Side-chain changes in a nanobody directed at a PhnB-like protein

The target is a PhnB-like domain-containing protein from Gammaproteobacteria.

Target sequence: MRIIPYLTFNGNCKQAFALYKEVLGGDLFSMSFAEAPEETGMPKDPNLIMHTCLTVGAFSLMASDCPPGQPFRKPQGVSVSLNVDSVEEAERLFNGLSAGGSVYMPLEKTFWAERFAMFEDRFGIAWMVNCEGEK

Starting nanobody, numbered sequentially: QVQLQESGGGLVQAGGSLRLSCAASGFISPTSDNGWYRQAPGKEREFVAWILVGGYRFYADSVKGRFTISRDNAKNTVYLQMNSLKPEDTAVYYCARRDFTDTEGFEYWGQGTQVTVSS

The two are predicted to dock like this:
Amino acid sequence: MRIIPYLTFNGNCKQAFALYKEVLGGDLFSMSFAEAPEETGMPKDPNLIMHTCLTVGAFSLMASDCPPGQPFRKPQGVSVSLNVDSVEEAERLFNGLSAGGSVYMPLEKTFWAERFAMFEDRFGIAWMVNCEGEK
Amino acid sequence: QVQLQESGGGLVQAGGSLRLSCAASGFISPTSDNGWYRQAPGKEREFVAWILVGGYRFYADSVKGRFTISRDNAKNTVYLQMNSLKPEDTAVYYCARRDFTDTEGFEYWGQGTQVTVSS
Repeated sequence: MRIIPYLTFNGNCKQAFALYKEVLGGDLFSMSFAEAPEETGMPKDPNLIMHTCLTVGAFSLMASDCPPGQPFRKPQGVSVSLNVDSVEEAERLFNGLSAGGSVYMPLEKTFWAERFAMFEDRFGIAWMVNCEGEK
Repeated sequence: QVQLQESGGGLVQAGGSLRLSCAASGFISPTSDNGWYRQAPGKEREFVAWILVGGYRFYADSVKGRFTISRDNAKNTVYLQMNSLKPEDTAVYYCARRDFTDTEGFEYWGQGTQVTVSS
């Protein structure tokens, strides 16, 4: 059994996962709607993502774009938490992902963590960065 | 590697219902697209229904409102609930599956199950 976050975008999944690969590293697999099964009535658009998977070590993020003509619901009430061991990595992740987004808690020391941040990136995905450090 | 087994076909009266199942076995991916096609005698195989990894469903116009695709990932099984059946729904129904690994996708087909709708 694997628990994998499956994210939903409204047309910008390709750009979002390009950023996530740049910042998180790992291996990216994508399949656009240009590769949709024949005669299904799905759009044949290479810029809309039918399925993508970014694999970072033992962990994966998956996503798709909402097909045109179907209801889009922005992800809410969920955050992807990045737990790291060093302040340097926490700063790199926060700076890379938060640019152009909305910062709810800036990356700072808290009572429980050497560094902690909460933010939404420019594609509408909520993140946490948590570095407990040497405590 | 992956074997698909259809079941639930048979003879039914017009207006009746059937539920087809497609069970997958072997080295299967936890993430997949799945669907159904059908082929009537003397006709080309045609699309019936498809369900994406993200759960979006697509149907041929001829079956919208009557057929519902669903899946049970714990059982690796895909279903086609067929309601308000018509004689023109008579065909061999094939299930199809595209398994996605983290790096690629693979396509598999079943051997088919006969559905016959009598007037």

All structures and binding effects described here are computed, not measured.

The first candidate changes the nanobody from F to S at position 58 in CDR2, and from F to Y at position 100 and D to E at position 102 in CDR3. Its predicted binding parallels that of the starting design, which remains the running best. S58 trades ring packing against target M42 and P67 for contact with target G41 and a hydrogen bond to the T40 backbone. Y100 keeps target H51 but loses M31, while the longer E102 retains the salt bridge to target R2 and reaches C53 and M62. Gains and losses may cancel.

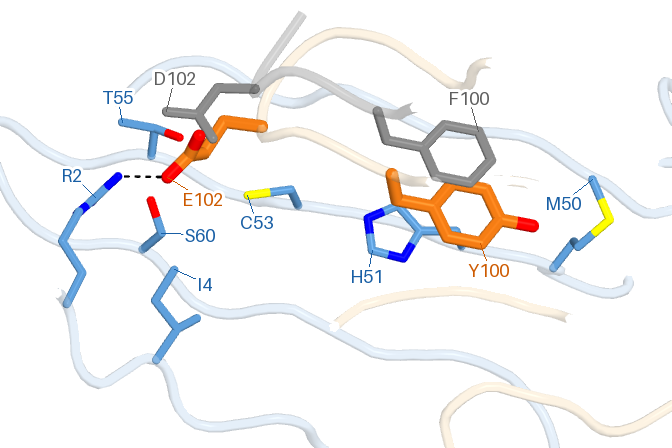
D to E at position 102 and F to Y at position 100 near target R2, H51 and C53, with old side chains gray, new ones orange and target residues blue. Throughout, dashed lines are the polar contacts of just the one model drawn; the text goes by what most predictions agree on, which may be fewer bonds.

For T to R at position 31, L to I at position 52 and T to I at position 103, the prediction is weaker binding, and the changes are dropped. In the running best, CDR1 residue T31 rests on target M62, L52 lies against hydrophobic target F33, M42 and M50, and T103 grazes target F29. The candidate cannot be placed reliably, so the cause is unresolved.

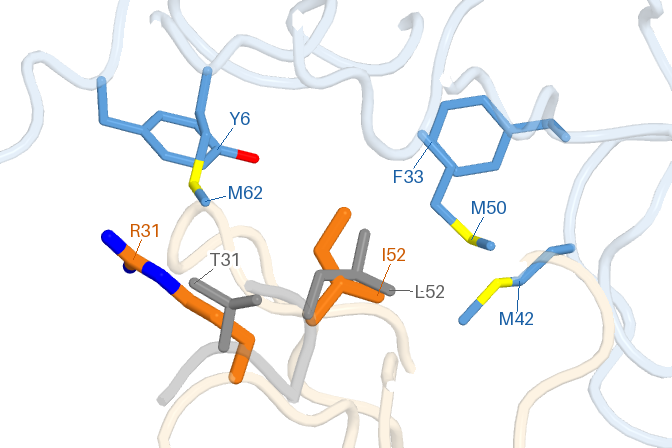
L to I at position 52 and T to R at position 31, with target F33, M42, M50 and M62.

Set against the running best, P to D at position 30 with D to L at position 102 is computed to bind better, and both changes are kept. Where proline has no stable contact, D30 takes over the salt bridge to target R2 from position 102. L102 lightly touches a patch including target F29, C53 and M62, which may suit leucine better than a carboxylate.

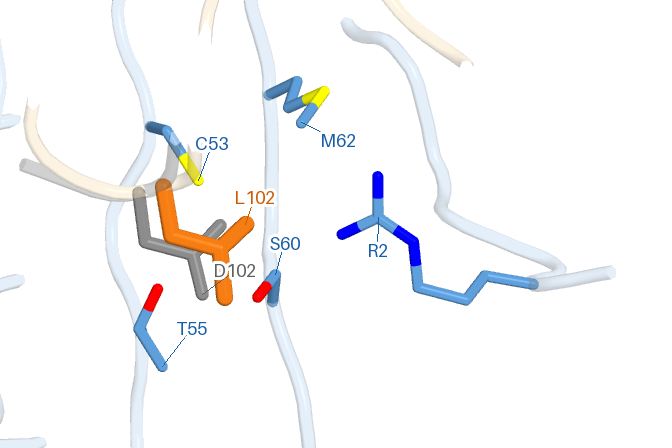
D to L at position 102, with target R2, C53, T55 and M62.

Predicted affinity stays about the same with D to P at position 30 and R to I at position 98, and neither is adopted. The salt bridge to target R2 disappears. Position 98 exchanges contact with target P37 and a hydrogen bond to the E35 backbone for packing against target M50, while framework Y37 gains target E38 and E39. Either the salt bridge contributes little or the new contacts compensate.

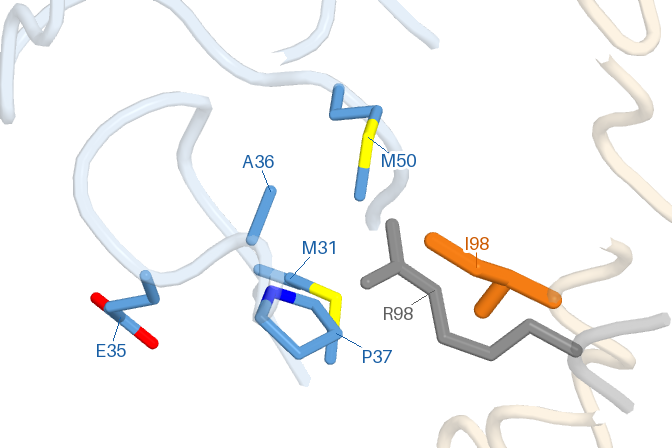
R to I at position 98, with target E35, P37 and M50.

The candidate with Y to I at position 56, L to W at position 102 and T to L at position 103 is predicted to underperform the running best by a wide margin and is discarded. No dependable complex emerges. Removing the Y56 ring from target C66, P67 and Q70 could contribute, as could crowding at position 102.

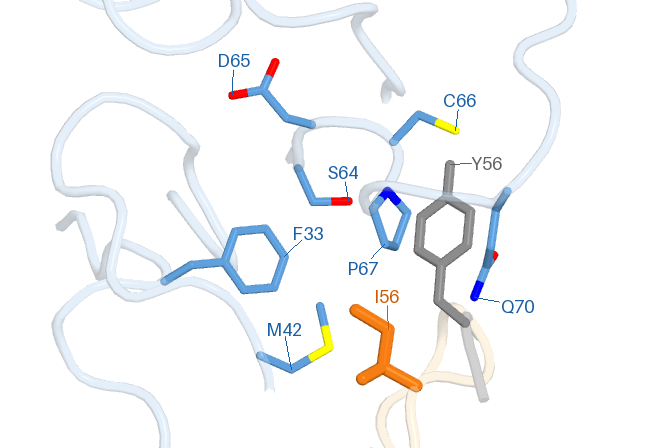
Y to I at position 56, with target C66, P67 and Q70.

For R to K at position 57, F to Y at position 58, F to R at position 100 and E to R at position 104, the expectation is much weaker binding, so the running best stands. There, the backbone of nanobody R57 hydrogen-bonds to target Q70, F58 meets target M42 and P67, and F100 covers target F29, M31 and H51. Arginine may suit that largely nonpolar patch poorly, but the candidate's placement is too uncertain to tell.

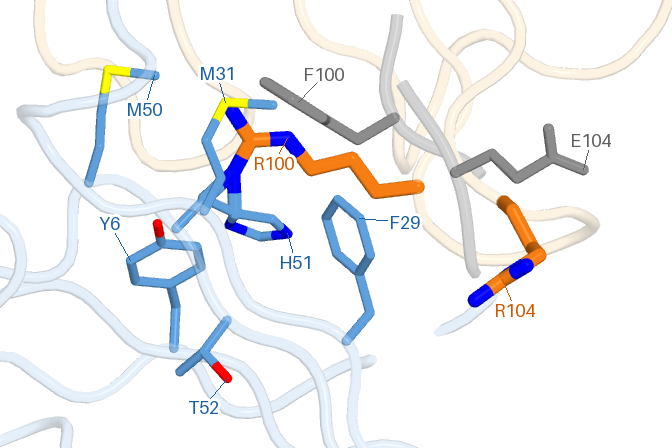
F to R at position 100 and E to R at position 104, with target F29, M31 and H51.

Relative to the running best, L to V at position 52, G to S at position 54 and E to Y at position 104 give far worse modelled binding and are rejected. Nanobody G54 and E104 only skim the target, whereas L52 is well packed. Valine may be too short to reach target F33, M42 and M50, although there is no reliable structure to confirm this.

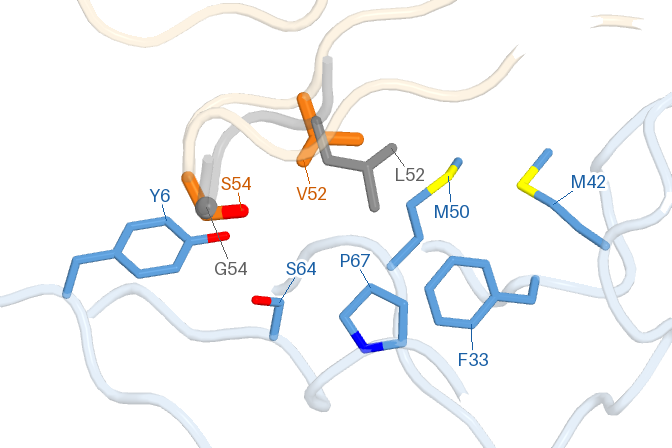
L to V at position 52 and G to S at position 54, with target Y6, F33, M42 and M50.

With Y to W at position 56, R to L at position 98, E to R at position 104 and G to A at position 105, predicted affinity rises, and all four are carried forward. The larger W56 ring keeps target C66, P67 and Q70, adds T8 and D65, and hydrogen-bonds to the P71 backbone. L98 gives up the bond to target E35 but spans P37 and M50, the A105 methyl meets target M31, and R104 remains peripheral. Framework Y37 engages target E38 and E39, while the salt bridge from D30 to target R2 is among the contacts lost. Broader packing plausibly outweighs the losses, though no single change can be credited.

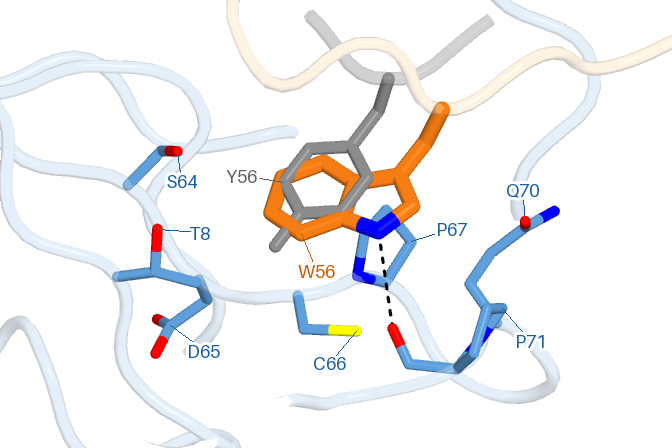
Y to W at position 56, with target T8, D65, C66, P67, Q70 and P71.

The candidate with F to D at position 106 and E to A at position 107 is predicted to outperform the running best and replaces it. Neither residue at position 106 makes a lasting target contact. E107 lies against target P37 and close to the like-charged E38, whereas A107 only brushes P37, so relief of repulsion is a reasonable explanation. Nanobody T31 also gains contact with target Y6.

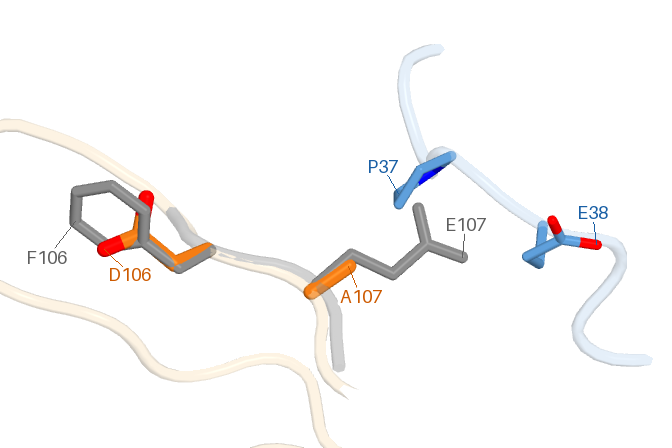
E to A at position 107 and F to D at position 106, with target P37 and E38.

For D to S at position 33, G to L at position 54 and R to N at position 57, the prediction is stronger binding, and all three are retained. L54 packs against target Y6, where glycine offers no stable contact. S33 eases away from target M50, and position 57 still only grazes target Q70. The new hydrophobic contact or the removal of a charge beside methionine may help, even though nanobody T31 leaves target Y6 and W56 loses its hydrogen bond.

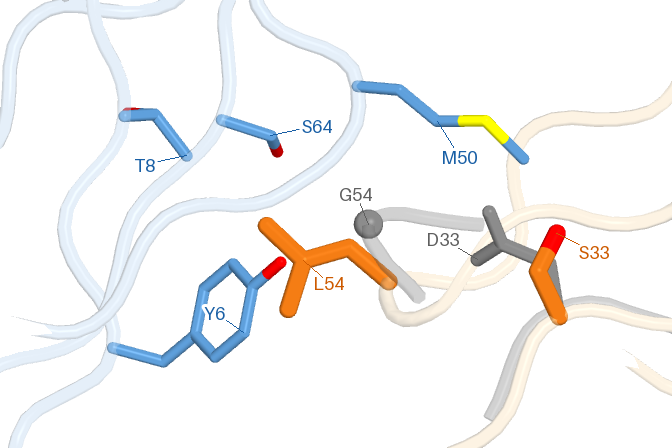
G to L at position 54 and D to S at position 33, with target Y6 and M50.

Compared with the running best, S to R at position 33 with F to Y at position 58 is computed to bind worse and is set aside. R33 forms hydrogen bonds to target Y6 and the M50 backbone. Y58 keeps target M42 and gains G41 but leaves P67 and Q70, and nanobody L52 loses target F33. The added hydrogen bonds may not repay the lost packing and the cost of partly burying a charge.

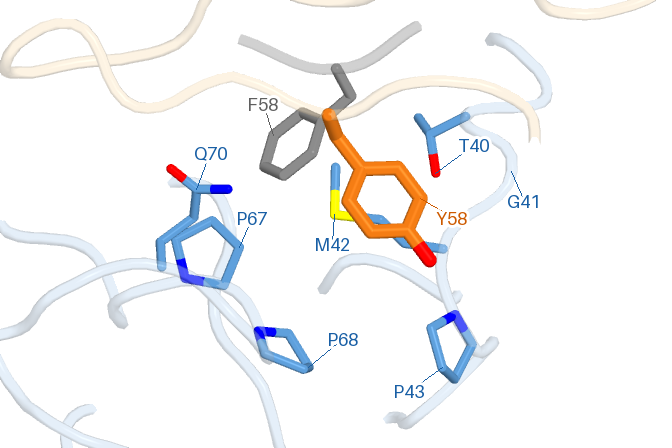
F to Y at position 58, with target G41, M42, P67 and Q70.

With S to V at position 33, W to I at position 50, L to F at position 98 and R to M at position 104, predicted affinity falls, and the running best is unchanged. V33 now packs against target M50, but nanobody positions 50, 52 and 98 all lose it. I50 retains only target T40, F98 lies against target P37 and E38, and M104 stays marginal. Poorer enclosure of target M50 is a likely cause.

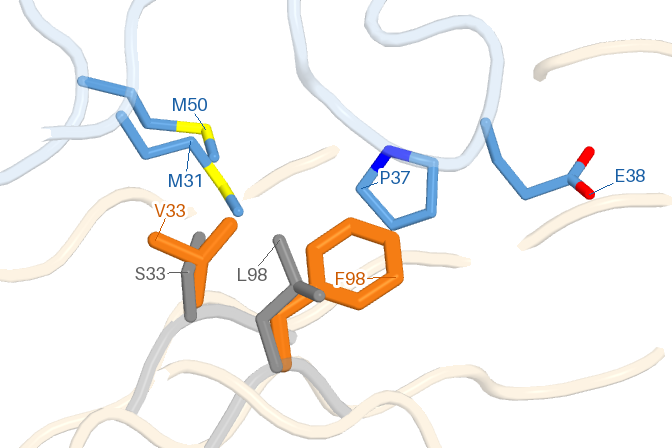
L to F at position 98 and S to V at position 33, with target P37, E38 and M50.

The candidate with F to P at position 100, R to Y at position 104 and A to L at position 107 is expected to underperform the running best severely and is dropped. P100 still meets target H51, Y104 only skims target F29, and L107 packs against target P37. Elsewhere, nanobody W56, F58 and L102 lose target T8, Q70 and C53, respectively. Proline removes an aromatic ring and may distort CDR3.

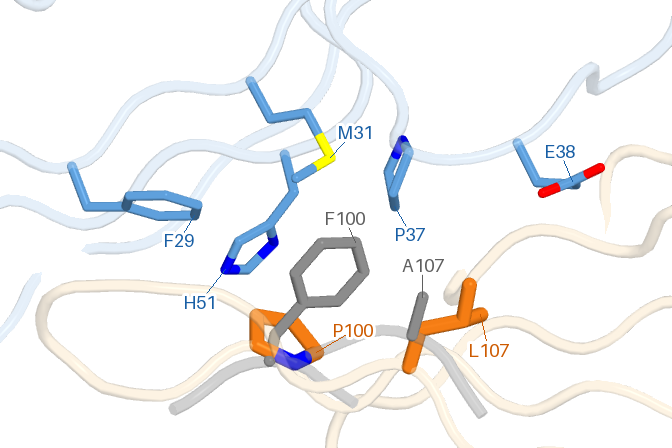
F to P at position 100 and A to L at position 107, with target P37 and H51.

For T to F at position 31 and F to T at position 100, the prediction is much weaker binding, and neither is kept. F31 turns glancing contacts with target Y6 and M62 into packing, T100 keeps target H51, and framework F47 loses target E39. These contacts hardly explain so large a drop, although threonine presumably covers the histidine less well than a ring.

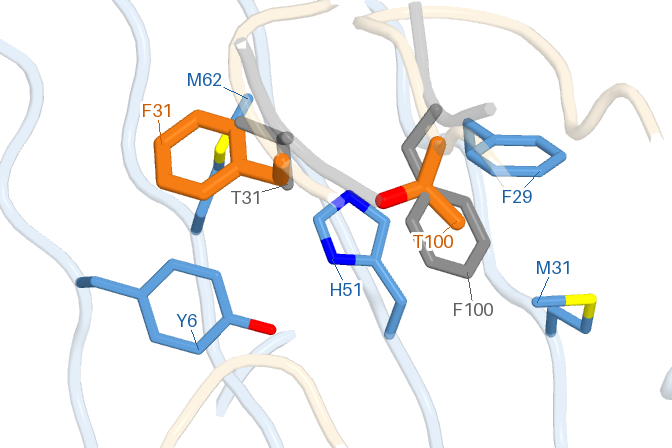
F to T at position 100 and T to F at position 31, with target Y6, H51 and M62.

Against the running best, L to G at position 54 with F to W at position 100 gives worse modelled binding and is not adopted. W100 extends beyond target H51 to F29, M31 and M50, while G54 nearly loses target Y6. Either the leucine matters more than the added contacts or tryptophan fits less comfortably than phenylalanine.

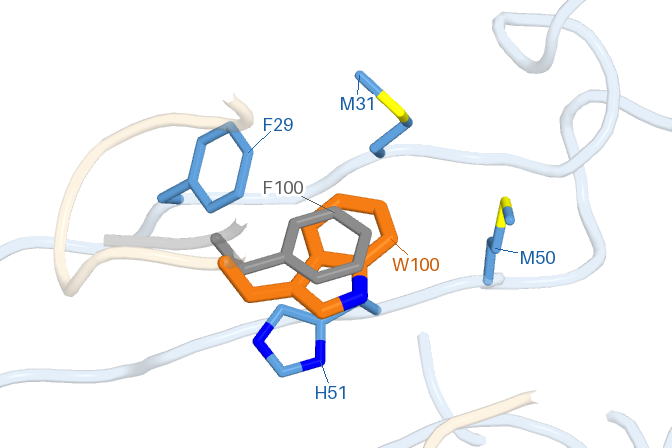
F to W at position 100, with target F29, M31, M50 and H51.

With W to Y at position 56 and F to T at position 100, predicted affinity falls sharply, and the candidate is discarded. Y56 keeps target C66, P67 and Q70 but no longer reaches T8 or D65, and nanobody F58 loses target Q70. T100 again meets target H51. Both candidates carrying T100 fare very poorly, which implicates that change without isolating it.

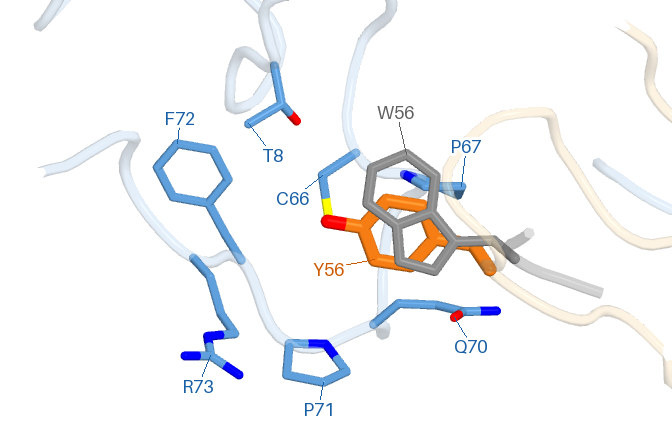
W to Y at position 56, with target T8, C66, P67 and Q70.

The best design overall is the tenth candidate, which differs from the start by D30, S33, L54, W56, N57, L98, L102, R104, A105, D106 and A107. It is predicted to bind far better than the starting nanobody, with a confidently modelled interface.

Final sequence: QVQLQESGGGLVQAGGSLRLSCAASGFISDTSSNGWYRQAPGKEREFVAWILVLGWNFYADSVKGRFTISRDNAKNTVYLQMNSLKPEDTAVYYCARLDFTLTRADAYWGQGTQVTVSS

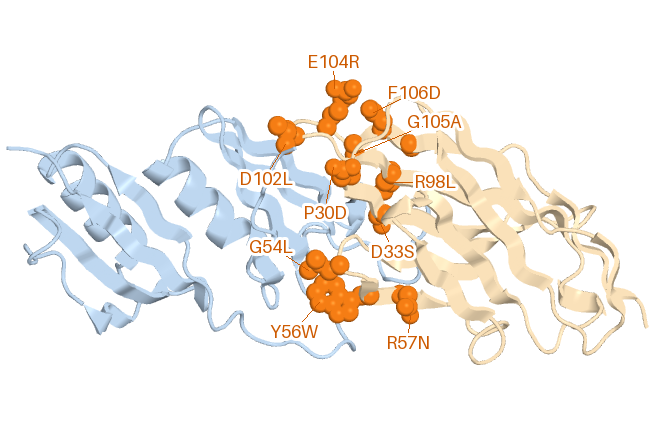
The whole final complex, with the target pale blue, the nanobody pale orange and side chains that differ from the start as orange spheres.

The predictions favor a largely hydrophobic and aromatic binding surface, although each positional preference is inferred from grouped changes. In CDR2, they favor W50 and L52 around target M50, aliphatic V53 and L54 on target Y6, a broad W56 ring across target T8, D65, C66, P67 and Q70, and F58 on target M42 and P67. In CDR3, they favor L98 between target P37 and M50, a phenylalanine-sized ring at position 100 on target H51, L102 on target C53 and a small A105 on target M31. Framework Y37, F47 and W109 hold the target loop from E38 to G41, and nanobody R45 forms a salt bridge with target E38.

The predictions argue against an acidic residue at nanobody position 107, smaller side chains at positions 50, 54 and 56, beta-branched residues at position 52 and nonaromatic residues at position 100. They also disfavor adding hydrogen bonds or bulk at the expense of existing packing around target F33, M50 and P67.